Mutating a minibinder against a B12 binding domain-containing protein

The target was a B12 binding domain-containing protein from Desulfofustis glycolicus, or possibly one domain of it. Its binding site was a helical surface that mixed aliphatic and aromatic side chains with polar and acidic ones.

Target sequence: MTENVHKCSMISEDVYDRYLEALLRGDSCTCLKIIDGLLDEQVRPIVMYVDLLQRSLYRIGELWEHNRVSVATEHLATTITERTLAAIYPTLSWPENGASR

Starting binder, 72 residues: DEEENEKLFEIAYKNMVRIIKKLIPDVSEKAIKKRRKKMRKEWKEIVKKRPVNEFFAKHFALLNAIDFLIEQ

The binder met this surface with its first and third helices and a few loop residues. All structures and effects on binding described here were computed, not measured. Each mutant was made from and compared with the parent, the best design up to that point, and a mutation was carried forward only where stated.

The first mutant carried phenylalanine in place of Leu23, a change predicted to destabilize binding. In the binder's first helix, the leucine had rested against the target's Leu85, Ala86 and Tyr89. The mutant could not be placed reliably, so its contacts were unknown, but a rigid ring may have fitted poorly there.

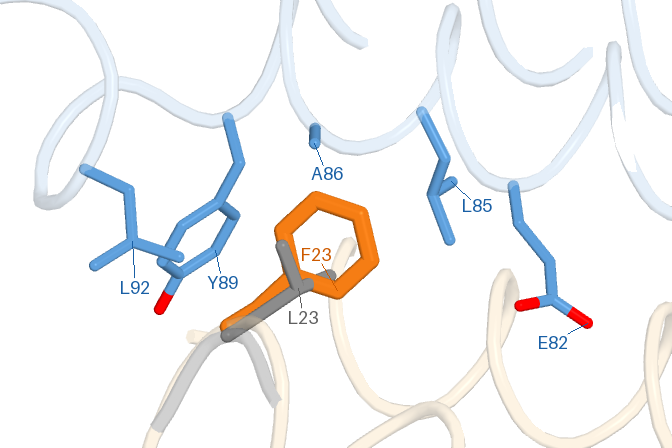
Phenylalanine (orange) in place of Leu23 (gray), laid onto the parent's pose, with target residues including Leu85, Ala86 and Tyr89 in blue. The close-ups each come from a single predicted structure, whose polar contacts are dashed; some don't hold up in repeat predictions, and the text doesn't count them.

For isoleucine in place of Arg18, the computed call was little difference. This first-helix arginine had formed a salt bridge with the target's Glu82, whereas isoleucine found no consistent partner. The charge pair apparently added little, as is common when water competes for both charges.

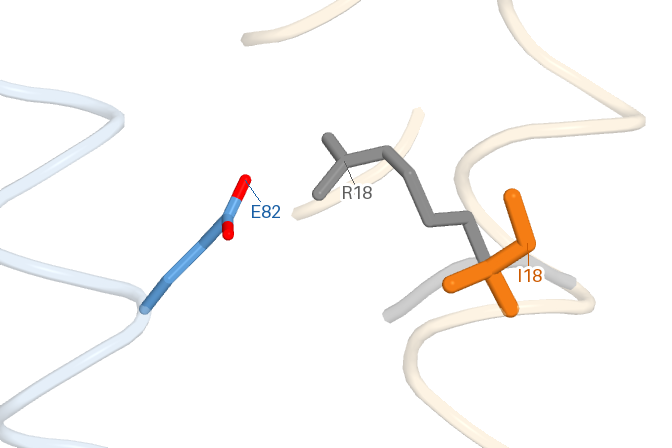
Isoleucine in place of Arg18, with the target's Glu82.

Lysine in place of Leu62 was flagged for a large predicted loss of affinity. From the third helix, the leucine had packed against the target's Leu57, Thr78 and Thr81. No dependable binding arrangement emerged with lysine, plausibly because burying a charge among those side chains was too costly.

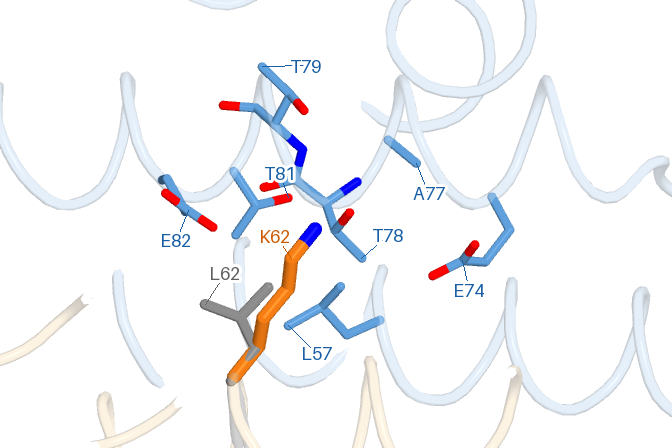
Lysine in place of Leu62, laid onto the parent's pose near the target's Leu57, Thr78 and Thr81.

Against the parent, the mutant with valine in place of Leu62 won on predicted affinity. Valine kept the same target partners, while the binder's Ile19, Ile66 and Leu69 gained contacts with the target's Leu85, Leu53 and Tyr49, respectively. The binder's Leu23 and Leu69 both let go of Leu85. The shorter side chain may have let the helices settle into a better fit. This mutant became the parent.

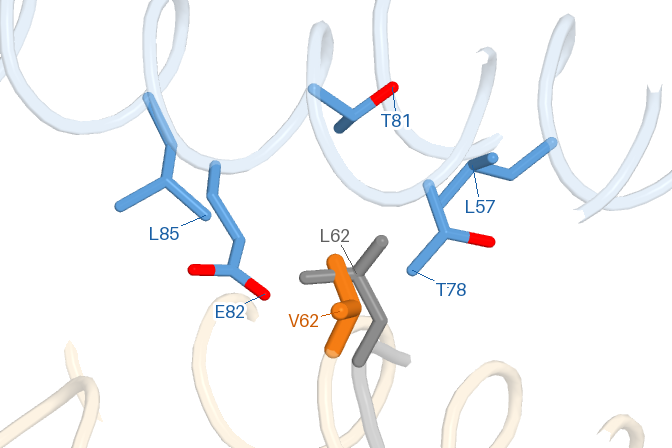
Valine in place of Leu62, with the target's Leu57, Thr78 and Thr81.

Lysine in place of Ile66 sharply lowered predicted binding. This third-helix isoleucine had occupied a mostly hydrophobic patch formed by the target's Tyr49, Leu53, Gln54 and Leu85. The mutant had no trustworthy placement, suggesting that the patch could not compensate for stripping water from a charged group.

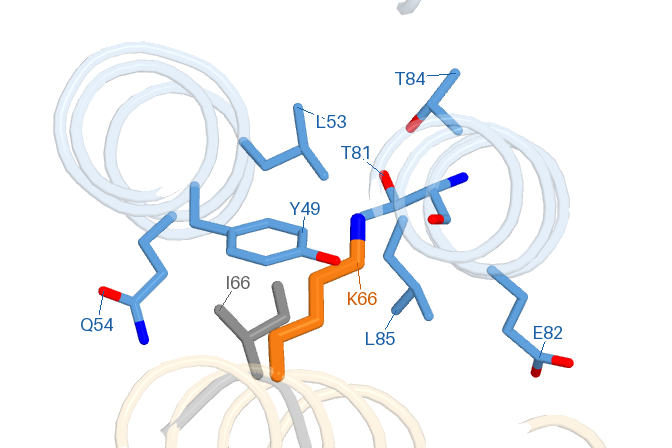
Lysine in place of Ile66, laid onto the parent's pose among the target's Tyr49, Leu53, Gln54 and Leu85.

With glutamine in place of Arg18, the binder was expected to associate about as readily as the parent. The salt bridge to the target's Glu82 disappeared again, and no stable contact replaced it. With both a polar and a nonpolar substitute tolerated, the bridge looked dispensable.

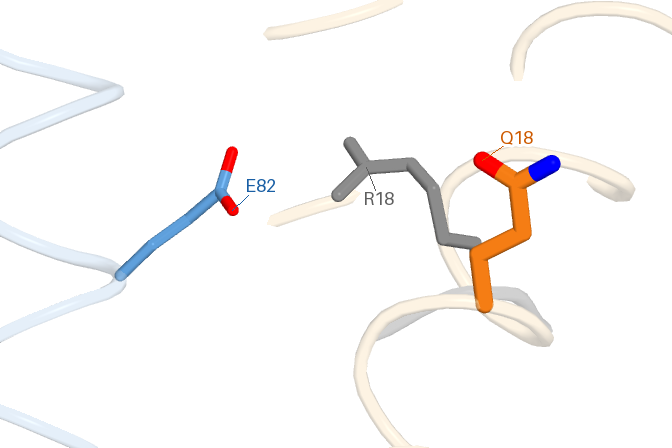
Glutamine in place of Arg18, with the target's Glu82.

The next mutant carried isoleucine in place of Arg50, and the modelled verdict was destabilizing for binding. This loop arginine had formed a salt bridge with the target's Glu65, which isoleucine only grazed. Charge, length and branching had all changed together, so the loss could not be assigned to the missing bridge alone.

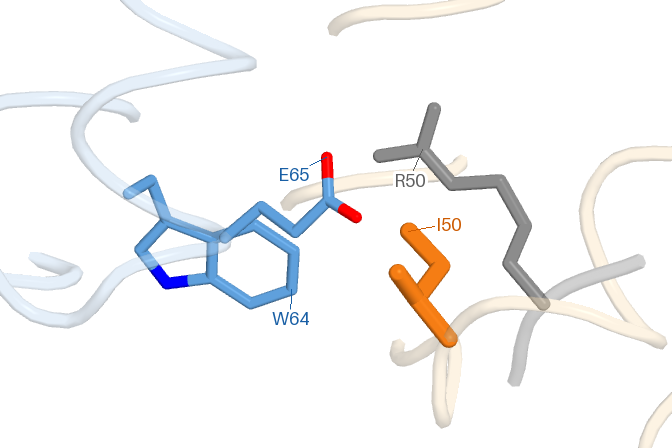
Isoleucine in place of Arg50, with the target's Trp64 and Glu65.

For glycine in place of Leu69, the computed call was far worse. Near the end of the third helix, the leucine had lain against the target's Tyr49 and Tyr89, and without it the binder's position became uncertain. Glycine offers no side chain to cover aromatic rings and also loosens helices, and either effect could have contributed.

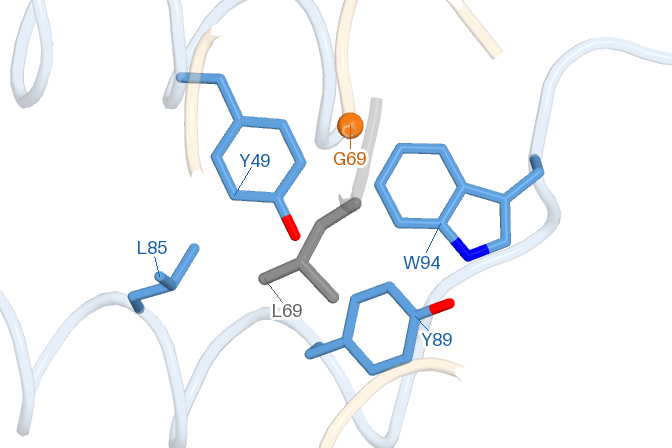
Glycine in place of Leu69, with the target's Tyr49, Leu85 and Tyr89.

Alanine in place of Phe55 was flagged for a predicted gain in affinity. Early in the third helix, the phenylalanine had leaned on the target's Trp64 and Val71, whereas alanine merely brushed Val71. The reduced contact did not explain the gain, although alanine's preference for helices may have helped. This mutant became the parent, with Val62 retained.

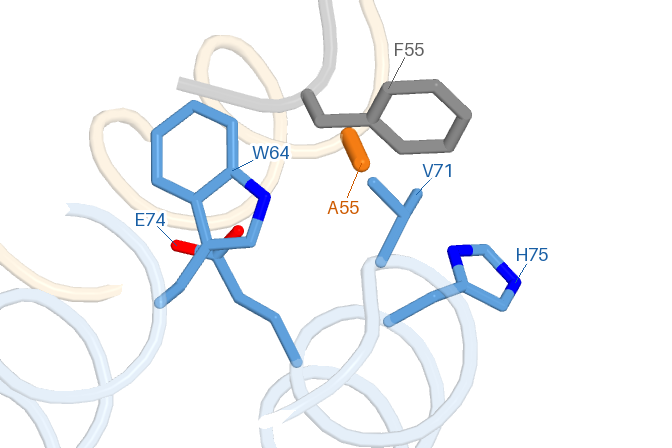
Alanine in place of Phe55, with the target's Trp64, Val71 and Glu74.

Against the parent, the mutant with serine in place of Ile70 lost heavily on predicted affinity. The isoleucine had seated the end of the third helix on the target's Ile46 and Tyr49. Serine made only glancing contact with these and with neighboring Val50, and was probably too small and polar for the patch. Contacts gained elsewhere, including a salt bridge from the binder's Arg50 to the target's Glu65, did not compensate.

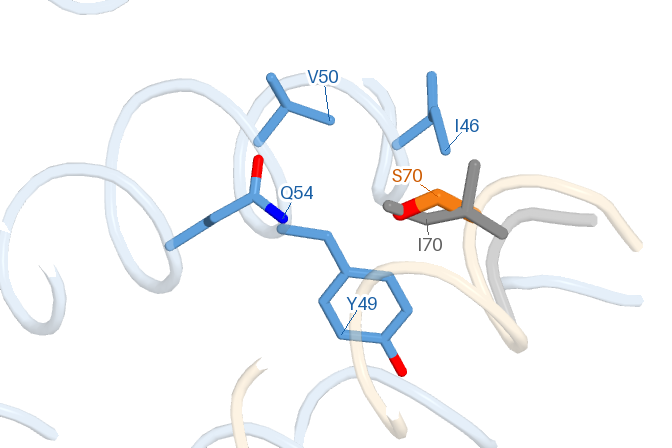
Serine in place of Ile70, with the target's Ile46, Tyr49 and Val50.

Leucine in place of Arg50 lowered predicted binding. In this parent the arginine lay against the target's Glu65 without a salt bridge, and leucine did likewise. Elsewhere, the target's Thr78 traded contact with the binder's Val62 for its His59. These shifts offered no clear explanation, though a branched side chain may have suited the loop poorly.

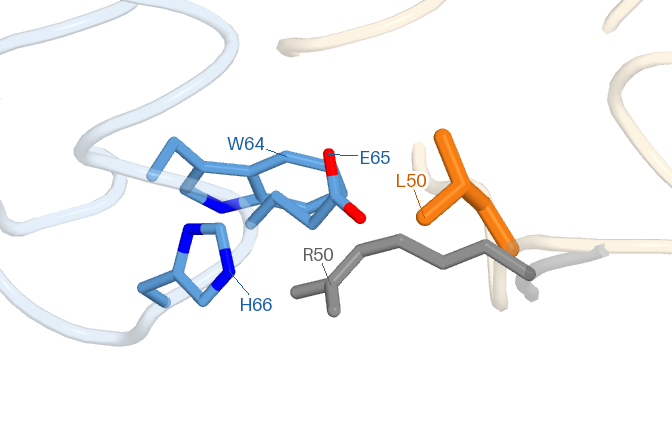
Leucine in place of Arg50, with the target's Trp64, Glu65 and His66.

With glycine in place of Leu23, the binder was expected to associate far less readily than the parent. Packing against the target's Ala86 and Tyr89 dwindled to a faint touch on Tyr89. The binder's Ile19 gained a backbone hydrogen bond to that tyrosine but left the target's Leu85, and the binder's Ile24 came off Tyr89. The leucine therefore seemed to support a whole hydrophobic cluster.

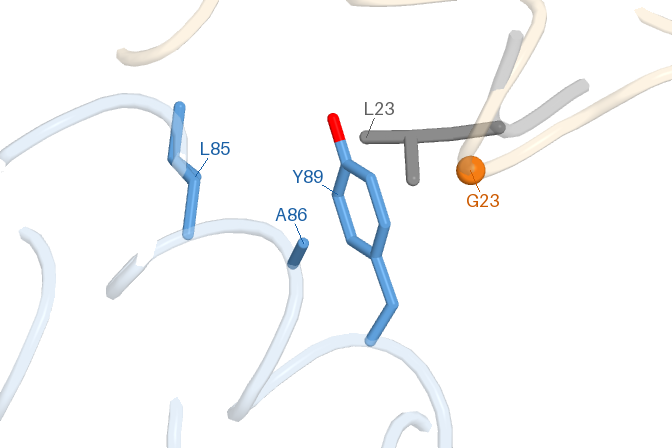
Glycine in place of Leu23, with the target's Leu85, Ala86 and Tyr89.

Another mutant carried isoleucine in place of Val62, a change predicted to destabilize binding. Isoleucine kept valine's contacts with the target's Thr78, Thr81 and Glu82 but lost Leu57, and the binder's Ile19 parted from the target's Leu85. Since leucine had also fared worse than valine, one extra carbon appeared to be more than this space comfortably held.

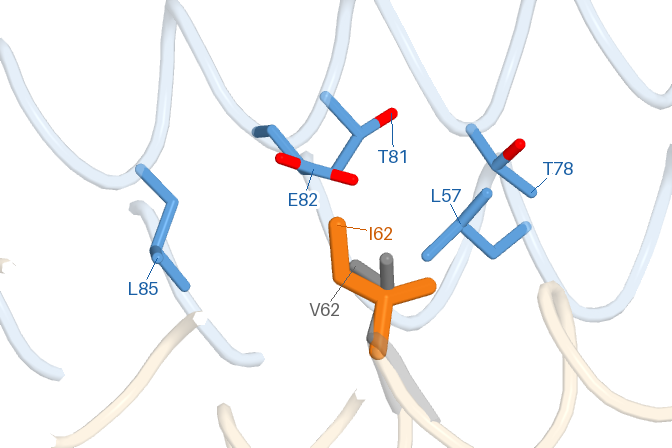
Isoleucine in place of Val62, with the target's Leu57, Thr78, Thr81 and Glu82.

For arginine in place of His59, the computed call was better. The third-helix histidine had touched the target's Leu57 and Glu74 and hydrogen-bonded to the backbone of Leu57. Arginine gave up that bond, stayed against Leu57 and formed a salt bridge with Glu74, while the binder's Arg50 regained its bridge to the target's Glu65. A long aliphatic stem with a positive tip plausibly suited a leucine and a glutamate lying close together. This mutant became the parent, keeping Ala55 and Val62.

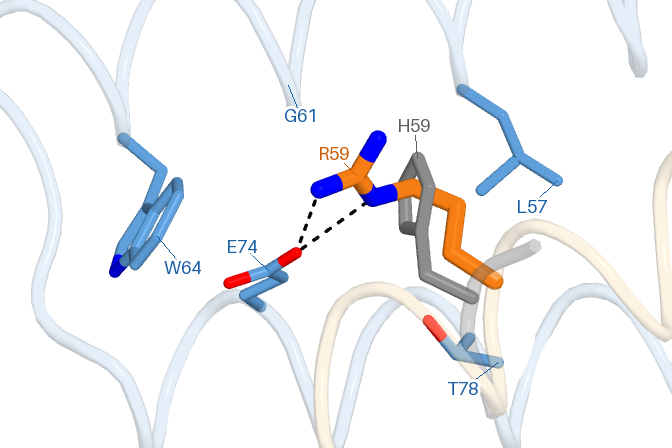
Arginine in place of His59, with the target's Leu57 and Glu74.

Methionine in place of Arg50 was flagged as making little difference to predicted affinity. It preserved the packing against the target's Glu65 but lost the salt bridge. Set beside the isoleucine and leucine results, this suggested that a long, flexible, unbranched side chain mattered more than charge, although each had been tried in a different parent.

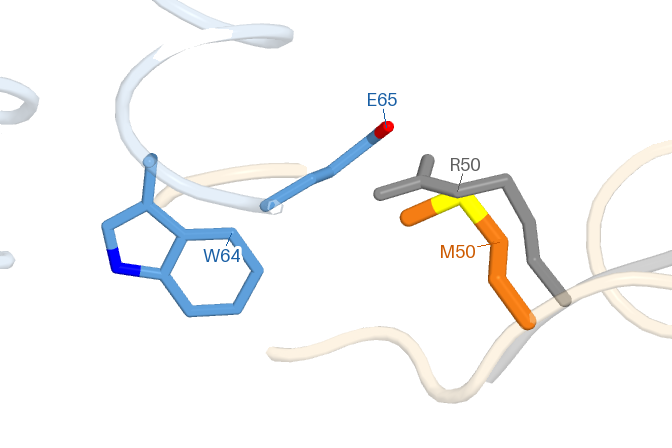
Methionine in place of Arg50, with the target's Trp64 and Glu65.

Against the parent, the mutant with glutamate in place of Leu23 lost on predicted affinity. Glutamate still reached the target's Ala86 and Tyr89 and even added Leu85, so a shortage of contacts was no explanation. More likely, holding a carboxylate against this hydrophobic surface cost more than the packing returned.

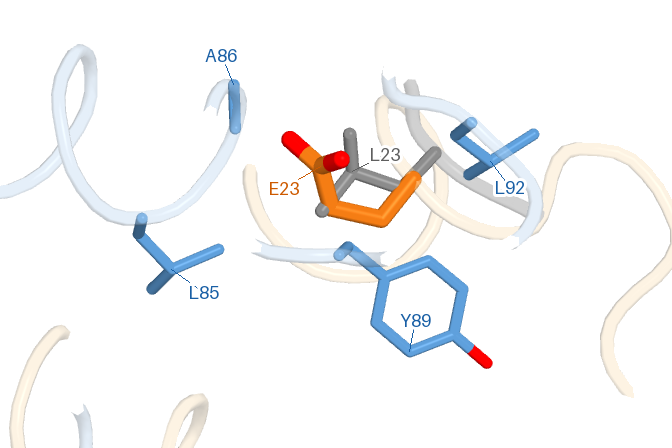
Glutamate in place of Leu23, with the target's Leu85, Ala86 and Tyr89.

Glutamate in place of Ile70 greatly lowered predicted binding. It stayed against the target's Ile46 but exchanged Tyr49 for Val50, and the backbone hydrogen bond from the binder's Leu63 to the target's Gln54 disappeared. Together with the serine result, this implied that the position needed nonpolar character, which bulk alone could not replace.

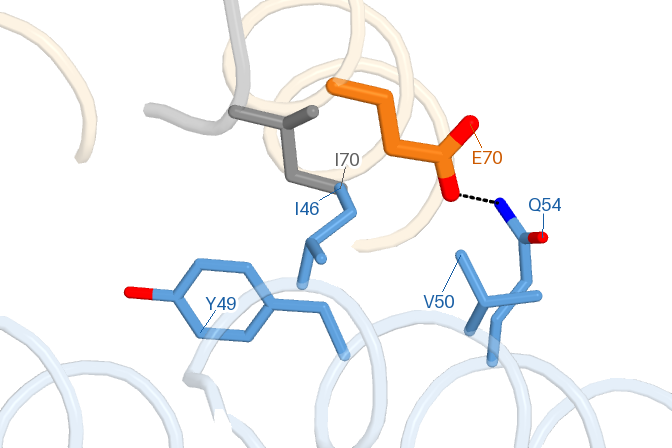
Glutamate in place of Ile70, with the target's Ile46, Tyr49, Val50 and Gln54.

With threonine in place of Val62, the binder was expected to associate about as readily as the parent. Threonine held on to the target's Leu57 and Thr81 while losing Thr78 and Glu82. It closely matches valine in shape, so compact size seemed the main requirement, with a neutral hydroxyl acceptable in these partly polar surroundings.

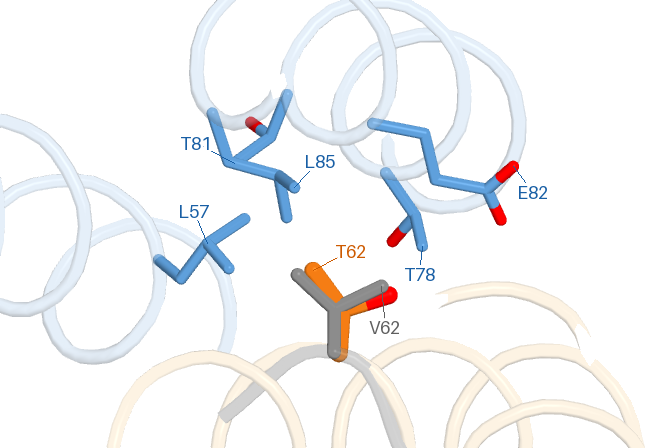
Threonine in place of Val62, with the target's Leu57, Thr78, Thr81 and Glu82.

The mutant with proline in place of Ile66 drew a modelled verdict of strongly destabilizing for binding. Proline still met the target's Tyr49, Gln54 and Leu85 but no longer reached Leu53, and the binder's Ile19 lost its hold on Leu85. Lacking a backbone amide hydrogen, proline probably strained the third helix as well as filling the patch less fully.

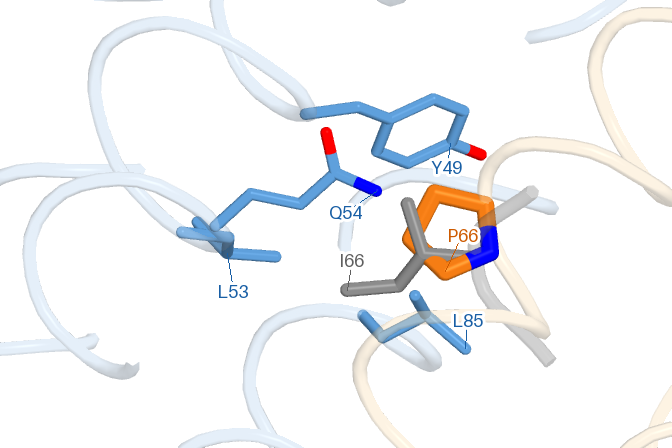
Proline in place of Ile66, with the target's Tyr49, Leu53, Gln54 and Leu85.

The best design overall combined alanine in place of Phe55, arginine in place of His59 and valine in place of Leu62. It was predicted to bind far better than the starting design, and its interface was modelled with confidence.

Final binder: DEEENEKLFEIAYKNMVRIIKKLIPDVSEKAIKKRRKKMRKEWKEIVKKRPVNEAFAKRFAVLNAIDFLIEQ

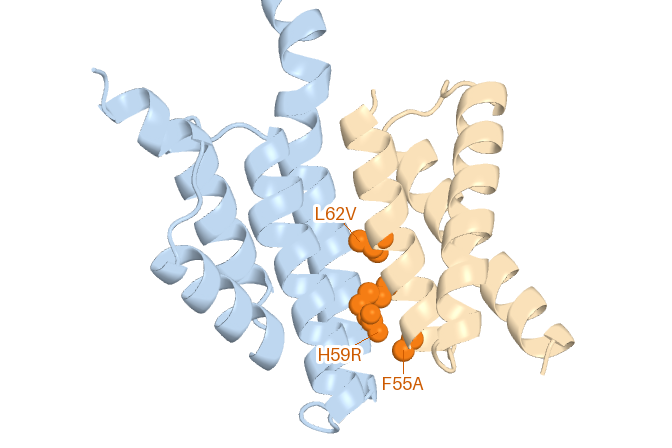
The whole final complex, with the target in pale blue, the binder in pale orange and the side chains of its Ala55, Arg59 and Val62 as orange spheres.

For this target, the predictions favored an interface carried by aliphatic side chains on intact helices. The binder's Ile66, Leu69 and Ile70 covered the target's surface around Ile46, Tyr49, Leu53, Leu85 and Tyr89, while the binder's Leu23 met the target's Ala86 and Tyr89. Binder position 62 favored a compact, uncharged residue, either valine or threonine. The binder's Ile19, Leu63 and Asp67 also made contacts, but their importance went untested.

Toward the acidic side of the site, the predictions favored arginine at binder position 59, paired with the target's Glu74, and alanine over phenylalanine at position 55. Position 50 did best with a long, unbranched side chain beside the target's Glu65, while position 18 tolerated losing its charge. The changes to avoid, on these predictions, were charged residues at 23, 62, 66 or 70, glycine or serine where a large aliphatic side chain had packed, proline at 66, branched aliphatic residues at 50, and extra bulk at 23 or 62.